Side-chain substitutions in a minibinder against an ArsR/SmtB family transcription factor

Target, an ArsR/SmtB family transcription factor from Brucella pseudogrignonensis: MAQQCAISSGFSLKQNDKPRTSMHHNHPPISDYIQLSQALGAMANPCRLSILYQLKDREMSVAALSDVVGRSSSAVSQHLTKLKDAGLVKSRQYRQQRYYSLSDANIIGLSMKIITDLLNDRTVTITENSGSS

Starting minibinder, 69 residues: MSKEELKQLIIEFIEALLAGADADDEYMDAFYAKYPDDPEAQAEHKLNRRQSKEIKKKLRKRLKAVKAQ

Co-folded model of the target and the binder:
């Protein structure tokens, strides 16, 4: 009943103004959980995963992405809108073209590796091993 | 991180992915419902639903395997 109306999402409860960032990783505020769920949902799609992989280390236009992923420009544009709304990509306008890139290449890259390992029935590595070897 | 902690984290991550995929299906259904007479949009919707079903099947299989370890 008190449902911690703070987490009921129907109200502007305490925003994570700053102190919440020092919480232990097991206890994020509900707003972070909603963002995480949206990001994971956006990544749980093969076409969007392919788009994210193409954006590693570079920007690309809708037309370039359409060509490399083999889907129509309208489909790719719709996927990019979903990715942008989930905070996974960002865009900039230059002349008559819009270019997309990853919002945070390191975190998104790690997430994609984990998802790819899961989908390919491989052992999941949580730690980035390139630094330990 | 202990082996048990890693196993539980992987389980929670897969469960979150499955929940996200279900929510994404609803979003995509609502989106493509706006274009009922567009054959290209309906073909993309059908492909997306098939791919979503396949990825969720793989994730559920993997979840079962991780829980059994």

The site has a hydrophobic region, including target Leu40, Ile114, Ile115, Leu118 and Leu119, and a polar region around target Arg48, Arg71, Gln78 and Lys82. Two binder helices span both. All effects on binding described here, like the structures, are computed and have not been measured. Each step modifies the parent sequence, meaning the best design so far. Residues belong to the binder unless marked as the target's.

Step 1. Met28Leu/Phe31His/Gln51Asp is about level with the parent sequence by the score and is not kept. Asp51 still lies against target Pro46 and adds a salt bridge to target Arg71, while His31 preserves the contact with target Gln78. Leu28 only grazes that glutamine, and Glu40 loses its hydrogen bond to target Ser72, so gains and losses may cancel.

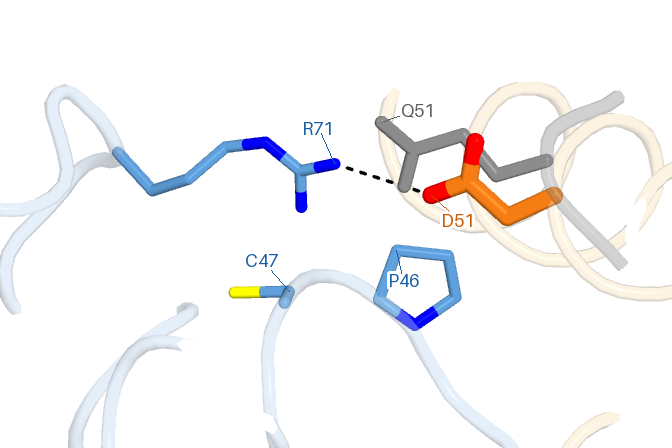
Gln51Asp, with the old side chain gray, the new one orange, and target Pro46, Cys47 and Arg71 blue. Each close-up shows one of several predicted models, with close polar atoms joined by dashes; the text follows the consensus of the predictions, so the two can differ.

Step 2. Asp24Asn/Gln51Glu/Leu59Met is far inferior by the score and is discarded. No reliable bound arrangement emerges, so the new contacts are unknown. Neutral asparagine cannot reproduce the salt bridges from Asp24 to target Arg48 and Lys82, a plausible cost, but the changes facing target Pro46 and Leu119 may also contribute.

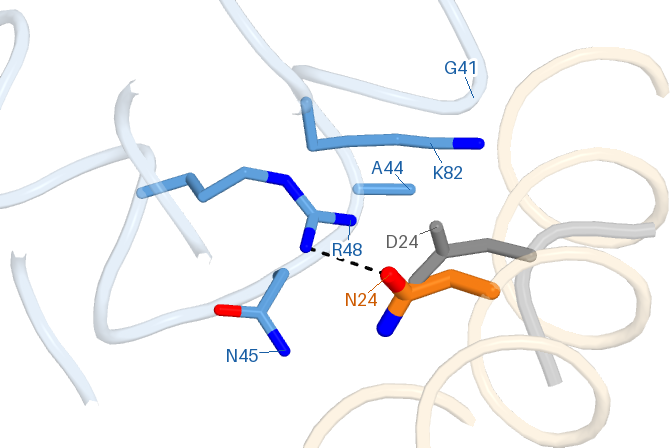
Asp24Asn near target Asn45, Arg48 and Lys82.

Step 3. Leu17Thr is far superior by the score and gives the new parent sequence. Leucine contacts target Leu40 and Ile115, whereas the smaller threonine keeps only the former. Neighbouring Ala16 now rests against target Tyr33 and hydrogen-bonds through its backbone to target Ser37, although Leu47 loses contact with target Arg71. Reduced bulk probably lets the first helix settle closer.

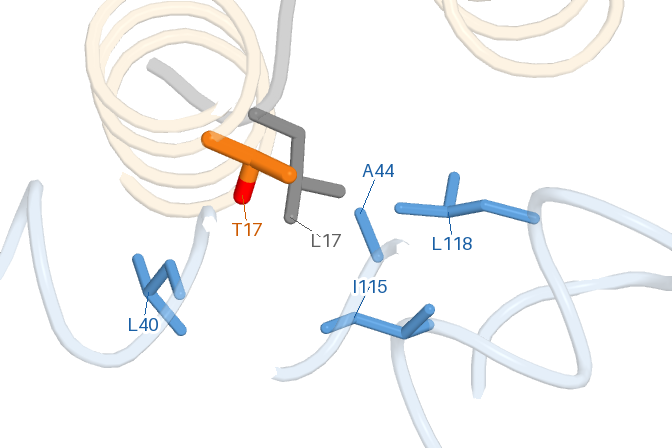
Leu17Thr among target Leu40, Ala44, Ile115 and Leu118.

Step 4. With Phe31Glu/Tyr32Asp/Arg62Gln, the design is far inferior by the score and is dropped. Phe31 packing and a Tyr32 hydrogen bond, both with target Gln78, give way to acidic residues without stable partners. The binder shifts, and Gln62 bonds to the backbone of target Arg122 and Val124, where arginine reaches that of target Asp117, Leu118 and Arg122. New contacts from Lys7 and Gln69 around target Ile126 apparently fail to compensate.

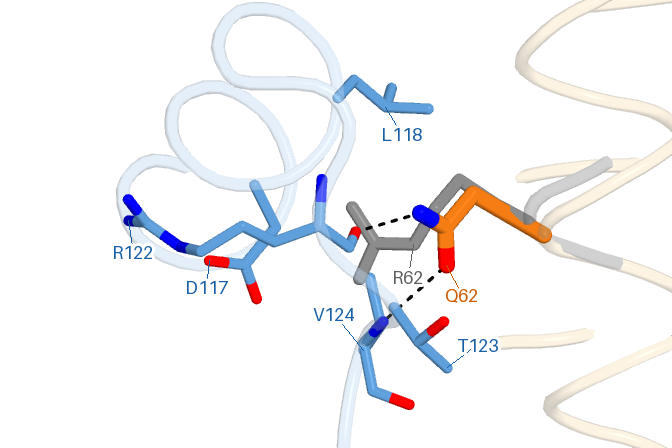
Arg62Gln near target Asp117, Leu118, Arg122 and Val124, with the old binder overlaid on the new pose.

Step 5. Ala21Tyr/Gln51Val/Ile55Leu leaves the parent sequence in place, being far inferior by the score. The variant cannot be placed on the target with confidence. Tyrosine may be too large where Ala21 skims target Gly41, but Gln51 and Ile55 both sit against target Pro46, and the effects cannot be separated.

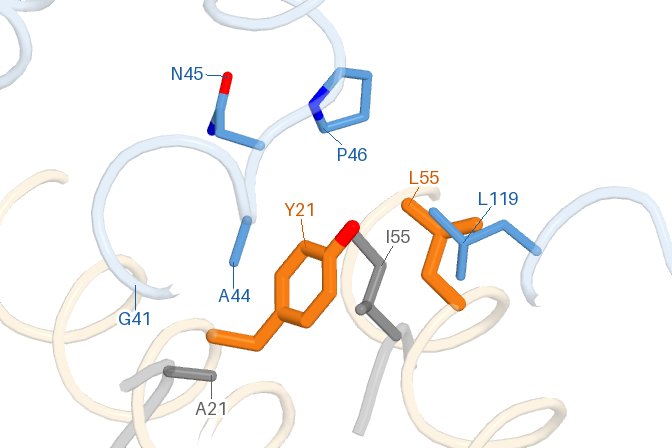
Ile55Leu and Ala21Tyr with target Gly41, Ala44, Pro46 and Leu119.

Step 6. Ile10Leu makes essentially no difference to the score and is not adopted. Both isomers reach target Val124 from the first helix, suggesting that this hydrophobic contact is insensitive to branching.

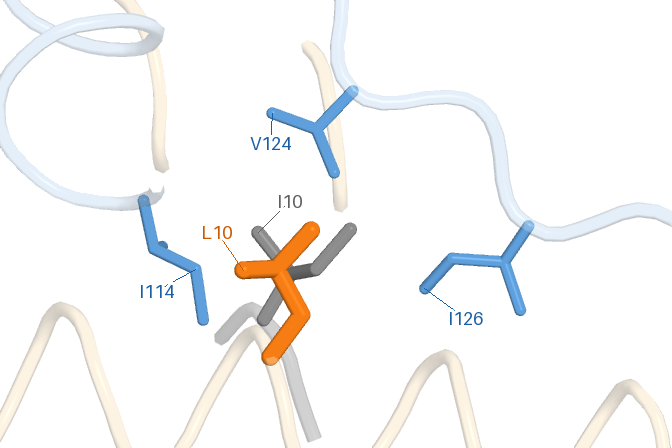
Ile10Leu beside target Ile114, Val124 and Ile126.

Step 7. Leu6Met/Phe13Val/Tyr32Leu is inferior by the score and is set aside. The Phe13 ring spans target Leu40, Ser111, Ile114, Ile115 and Leu118, while valine scarcely reaches target Leu40 and Ile114. Underfilling this patch is the likeliest cause, though Leu32 also forfeits the hydrogen bond to target Gln78. Met6 maintains contact with target Ile126, and Glu44 gains a hydrogen bond to target His79.

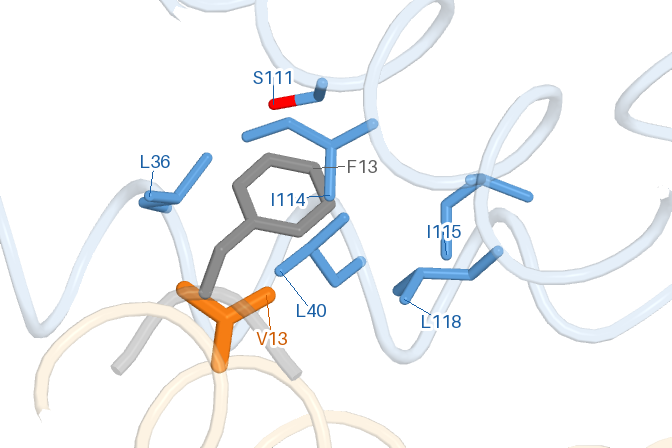
Phe13Val among target Leu40, Ser111, Ile114, Ile115 and Leu118.

Step 8. Glu44Ala yields an inferior design by the score, so glutamate stays. Alanine removes a salt bridge from the second helix to target Arg71 and makes no lasting contact of its own. As the only substitution, it suggests that this charge pair supports predicted binding.

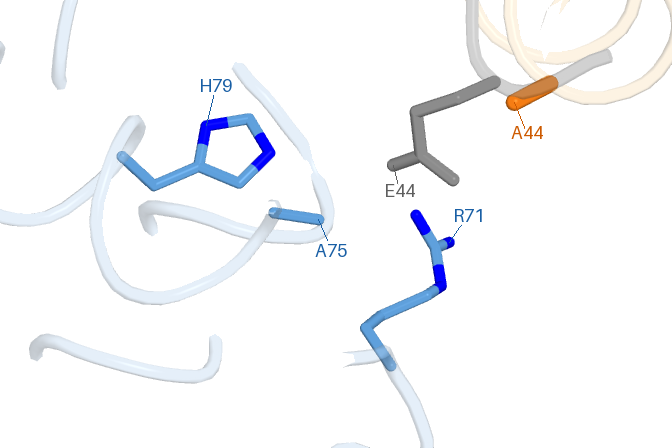
Glu44Ala near target Arg71, Ala75 and His79.

Step 9. Ile55Val is superior by the score and is carried forward. One carbon smaller, valine retains contact with target Ala44, Pro46 and Leu119 but releases target Asn45. The second helix may fit more easily against this target loop, though no new contact accounts for the gain.

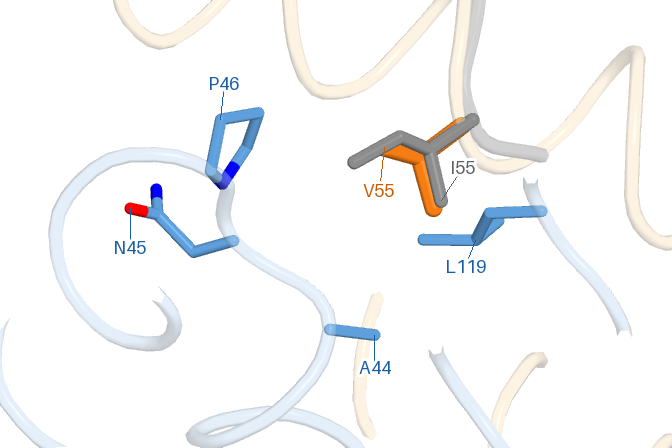
Ile55Val with target Ala44, Asn45, Pro46 and Leu119.

Step 10. The combination Ile10Thr/Thr17Val/Tyr32Phe is inferior by the score and is not retained. Val17 meets target Leu40 as threonine does, and positions 10 and 32 touch the target only lightly before and after. Tyr27, Glu40 and Asn48 even gain hydrogen bonds to target Asp85, Ser72 and Asn45, respectively. The contacts do not explain the decline; altered polarity at any of the substituted positions could matter.

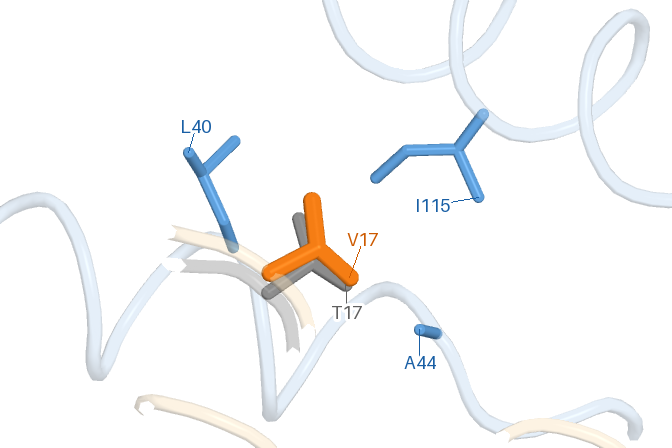
Thr17Val beside target Leu40, Ala44 and Ile115.

Step 11. Leu6Lys/Ala21Val/Ala23His proves superior by the score, and all three enter the parent sequence. His23 lies against target Gln38 and hydrogen-bonds to it, where alanine has no stable partner. Lys6 loosens the contact with target Ile126, and Val21 brushes target Gly41 and Ala44. Glu40 and Asn48 gain hydrogen bonds to target Ser72 and Asn45. The longer, polar histidine is a plausible contributor, but it is not tested alone.

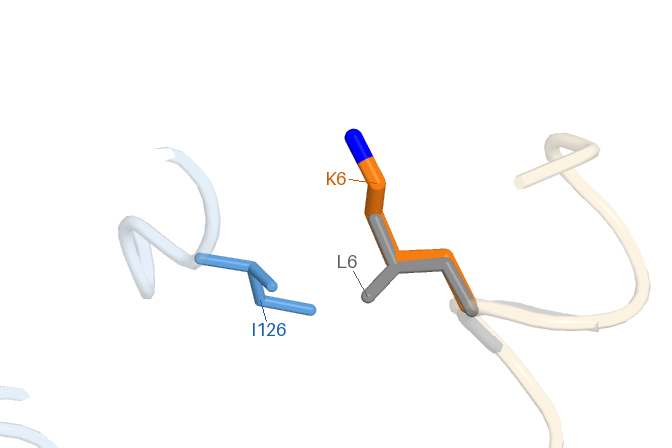
Leu6Lys next to target Ile126.

Step 12. Val55Phe is far inferior by the score, and valine remains. The ring keeps contact with target Pro46 and reaches target Leu49 and Leu119, but leaves target Ala44, and the binder moves. Despite new contacts elsewhere, Ala16 and Thr17 lose their hold on target Tyr33, Ser37 and Leu40. Bulk on the second helix thus appears to unseat part of the first.

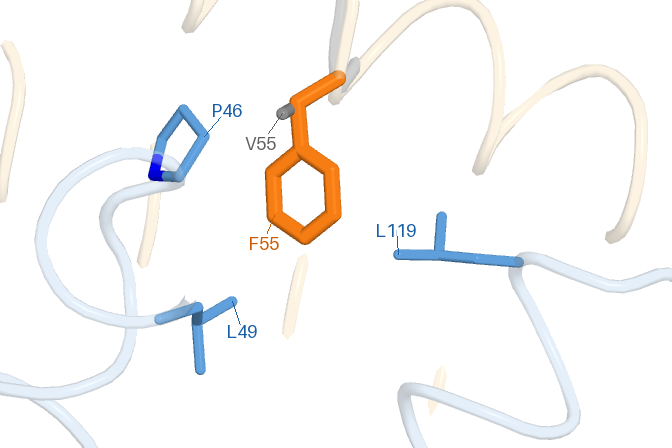
Val55Phe near target Pro46, Leu49 and Leu119, with the old binder overlaid on the new pose.

Step 13. Tyr27Arg is comparable to the parent sequence by the score and is not taken up. Tyrosine's packing against target Lys82 is exchanged for a salt bridge to target Asp85. Meanwhile Asp24 disengages from target Lys82, and Asn48 from target Asn45, which may offset the new charge pair.

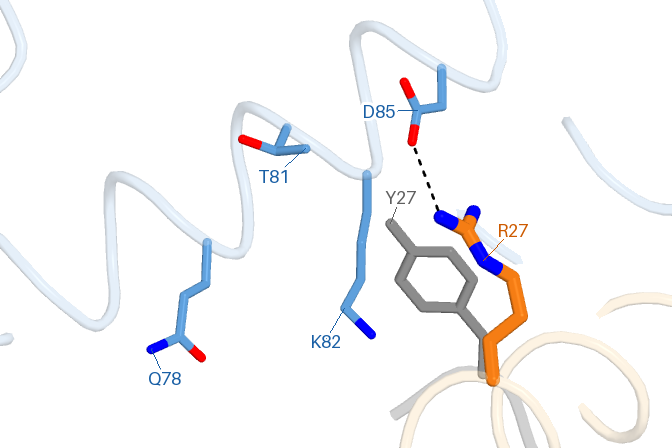
Tyr27Arg with target Gln78, Thr81, Lys82 and Asp85.

Step 14. After Glu15Asp, the score is about the same and the parent sequence stands. Glutamate only grazes target Tyr33 and the shorter aspartate has no persistent contact, consistent with a peripheral position on the first helix.

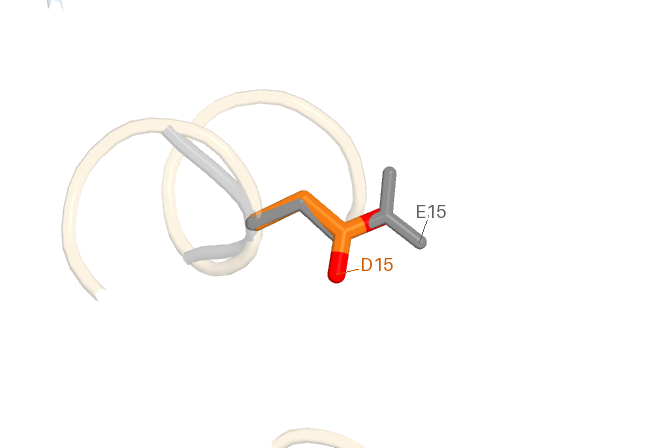
Glu15Asp, with no target residue close enough to draw.

Step 15. Ile10Leu, now in the updated parent sequence, is again neutral by the score and is not kept. Either side chain rests on target Val124, as in step 6.

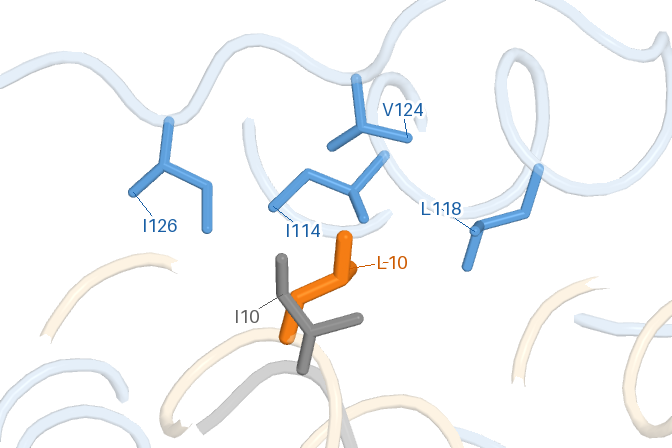
Ile10Leu among target Ile114, Leu118, Val124 and Ile126.

Step 16. Glu15Met leaves the score essentially unchanged, so glutamate is retained. Methionine gives up the marginal contact with target Tyr33 and finds no replacement. Together with step 14, this suggests that the charge and length of Glu15 matter little.

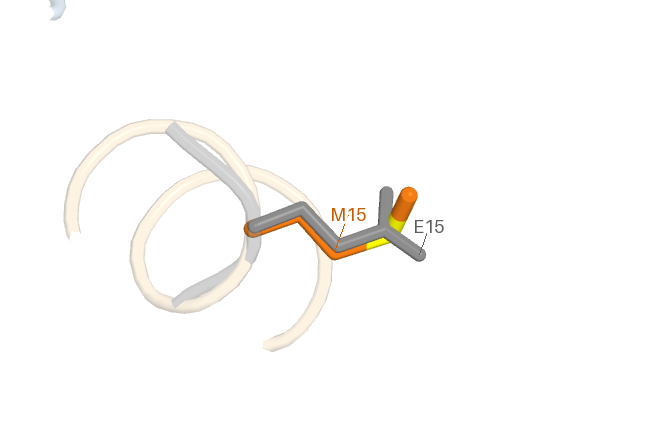
Glu15Met, with no target residue near enough to show.

Step 17. The reversion Thr17Leu is inferior by the score and is rejected. Leucine touches target Leu40 and regains target Ile115, but Phe13 no longer packs against target Ser111, nor Asp24 against target Lys82. As step 3 suggests, extra local contact seems to cost fit elsewhere along the helix.

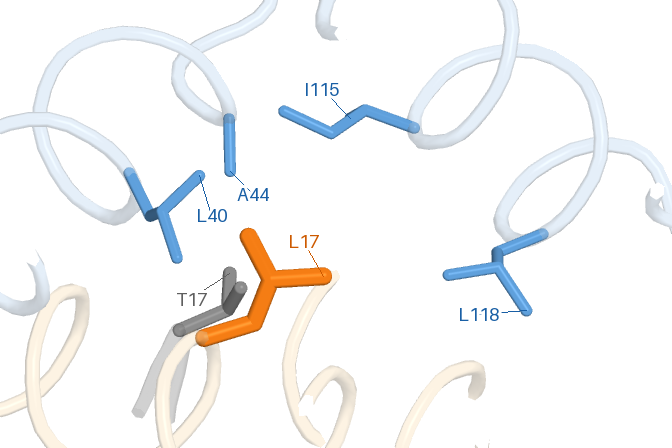
Thr17Leu among target Leu40, Ala44, Ile115 and Leu118.

The best design overall comes from step 11 and carries Leu6Lys/Leu17Thr/Ala21Val/Ala23His/Ile55Val. It is far superior to the starting design by the score, and its interface is predicted with confidence.

Final sequence: MSKEEKKQLIIEFIEATLAGVDHDDEYMDAFYAKYPDDPEAQAEHKLNRRQSKEVKKKLRKRLKAVKAQ

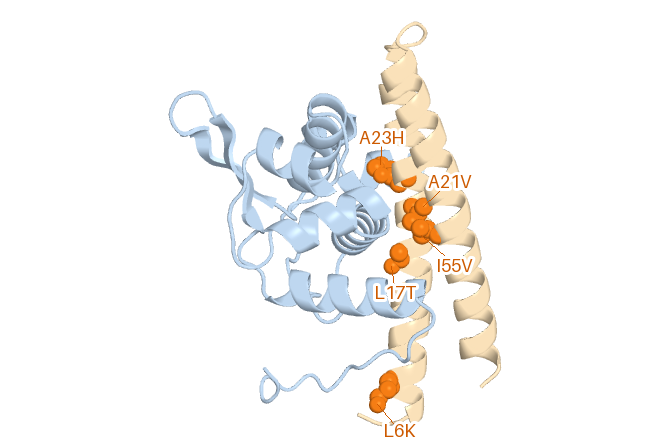
The final complex, with the target pale blue, the binder pale orange and side chains that differ from the start as orange spheres.

Against this target, the predictions favor a large hydrophobic side chain at position 13, where phenylalanine covers the patch around target Leu40, Ile114 and Ile115. Ile14 and Leu59 extend the packing over target Leu118 and Leu119, and isoleucine or leucine serves at position 10. Compact residues are preferred at two positions: threonine at 17, against target Leu40, and valine at 55, against target Ala44 and Pro46.

Among polar contacts, the predictions favor an acidic residue at 44, facing target Arg71. With less direct evidence, they support Asp24 opposite target Arg48 and Lys82, His23 at target Gln38, a ring at 31 against target Gln78, and Arg62 bonding to the backbone of target Leu118 and Arg122. Position 15 tolerates the changes tried, and 27 accepts tyrosine or arginine. The predictions disfavor leucine at 17, phenylalanine at 55 and alanine at 44 and, from combined substitutions only, shrinking Phe13, neutralizing Asp24, or placing tyrosine at 21 or acids at 31 and 32.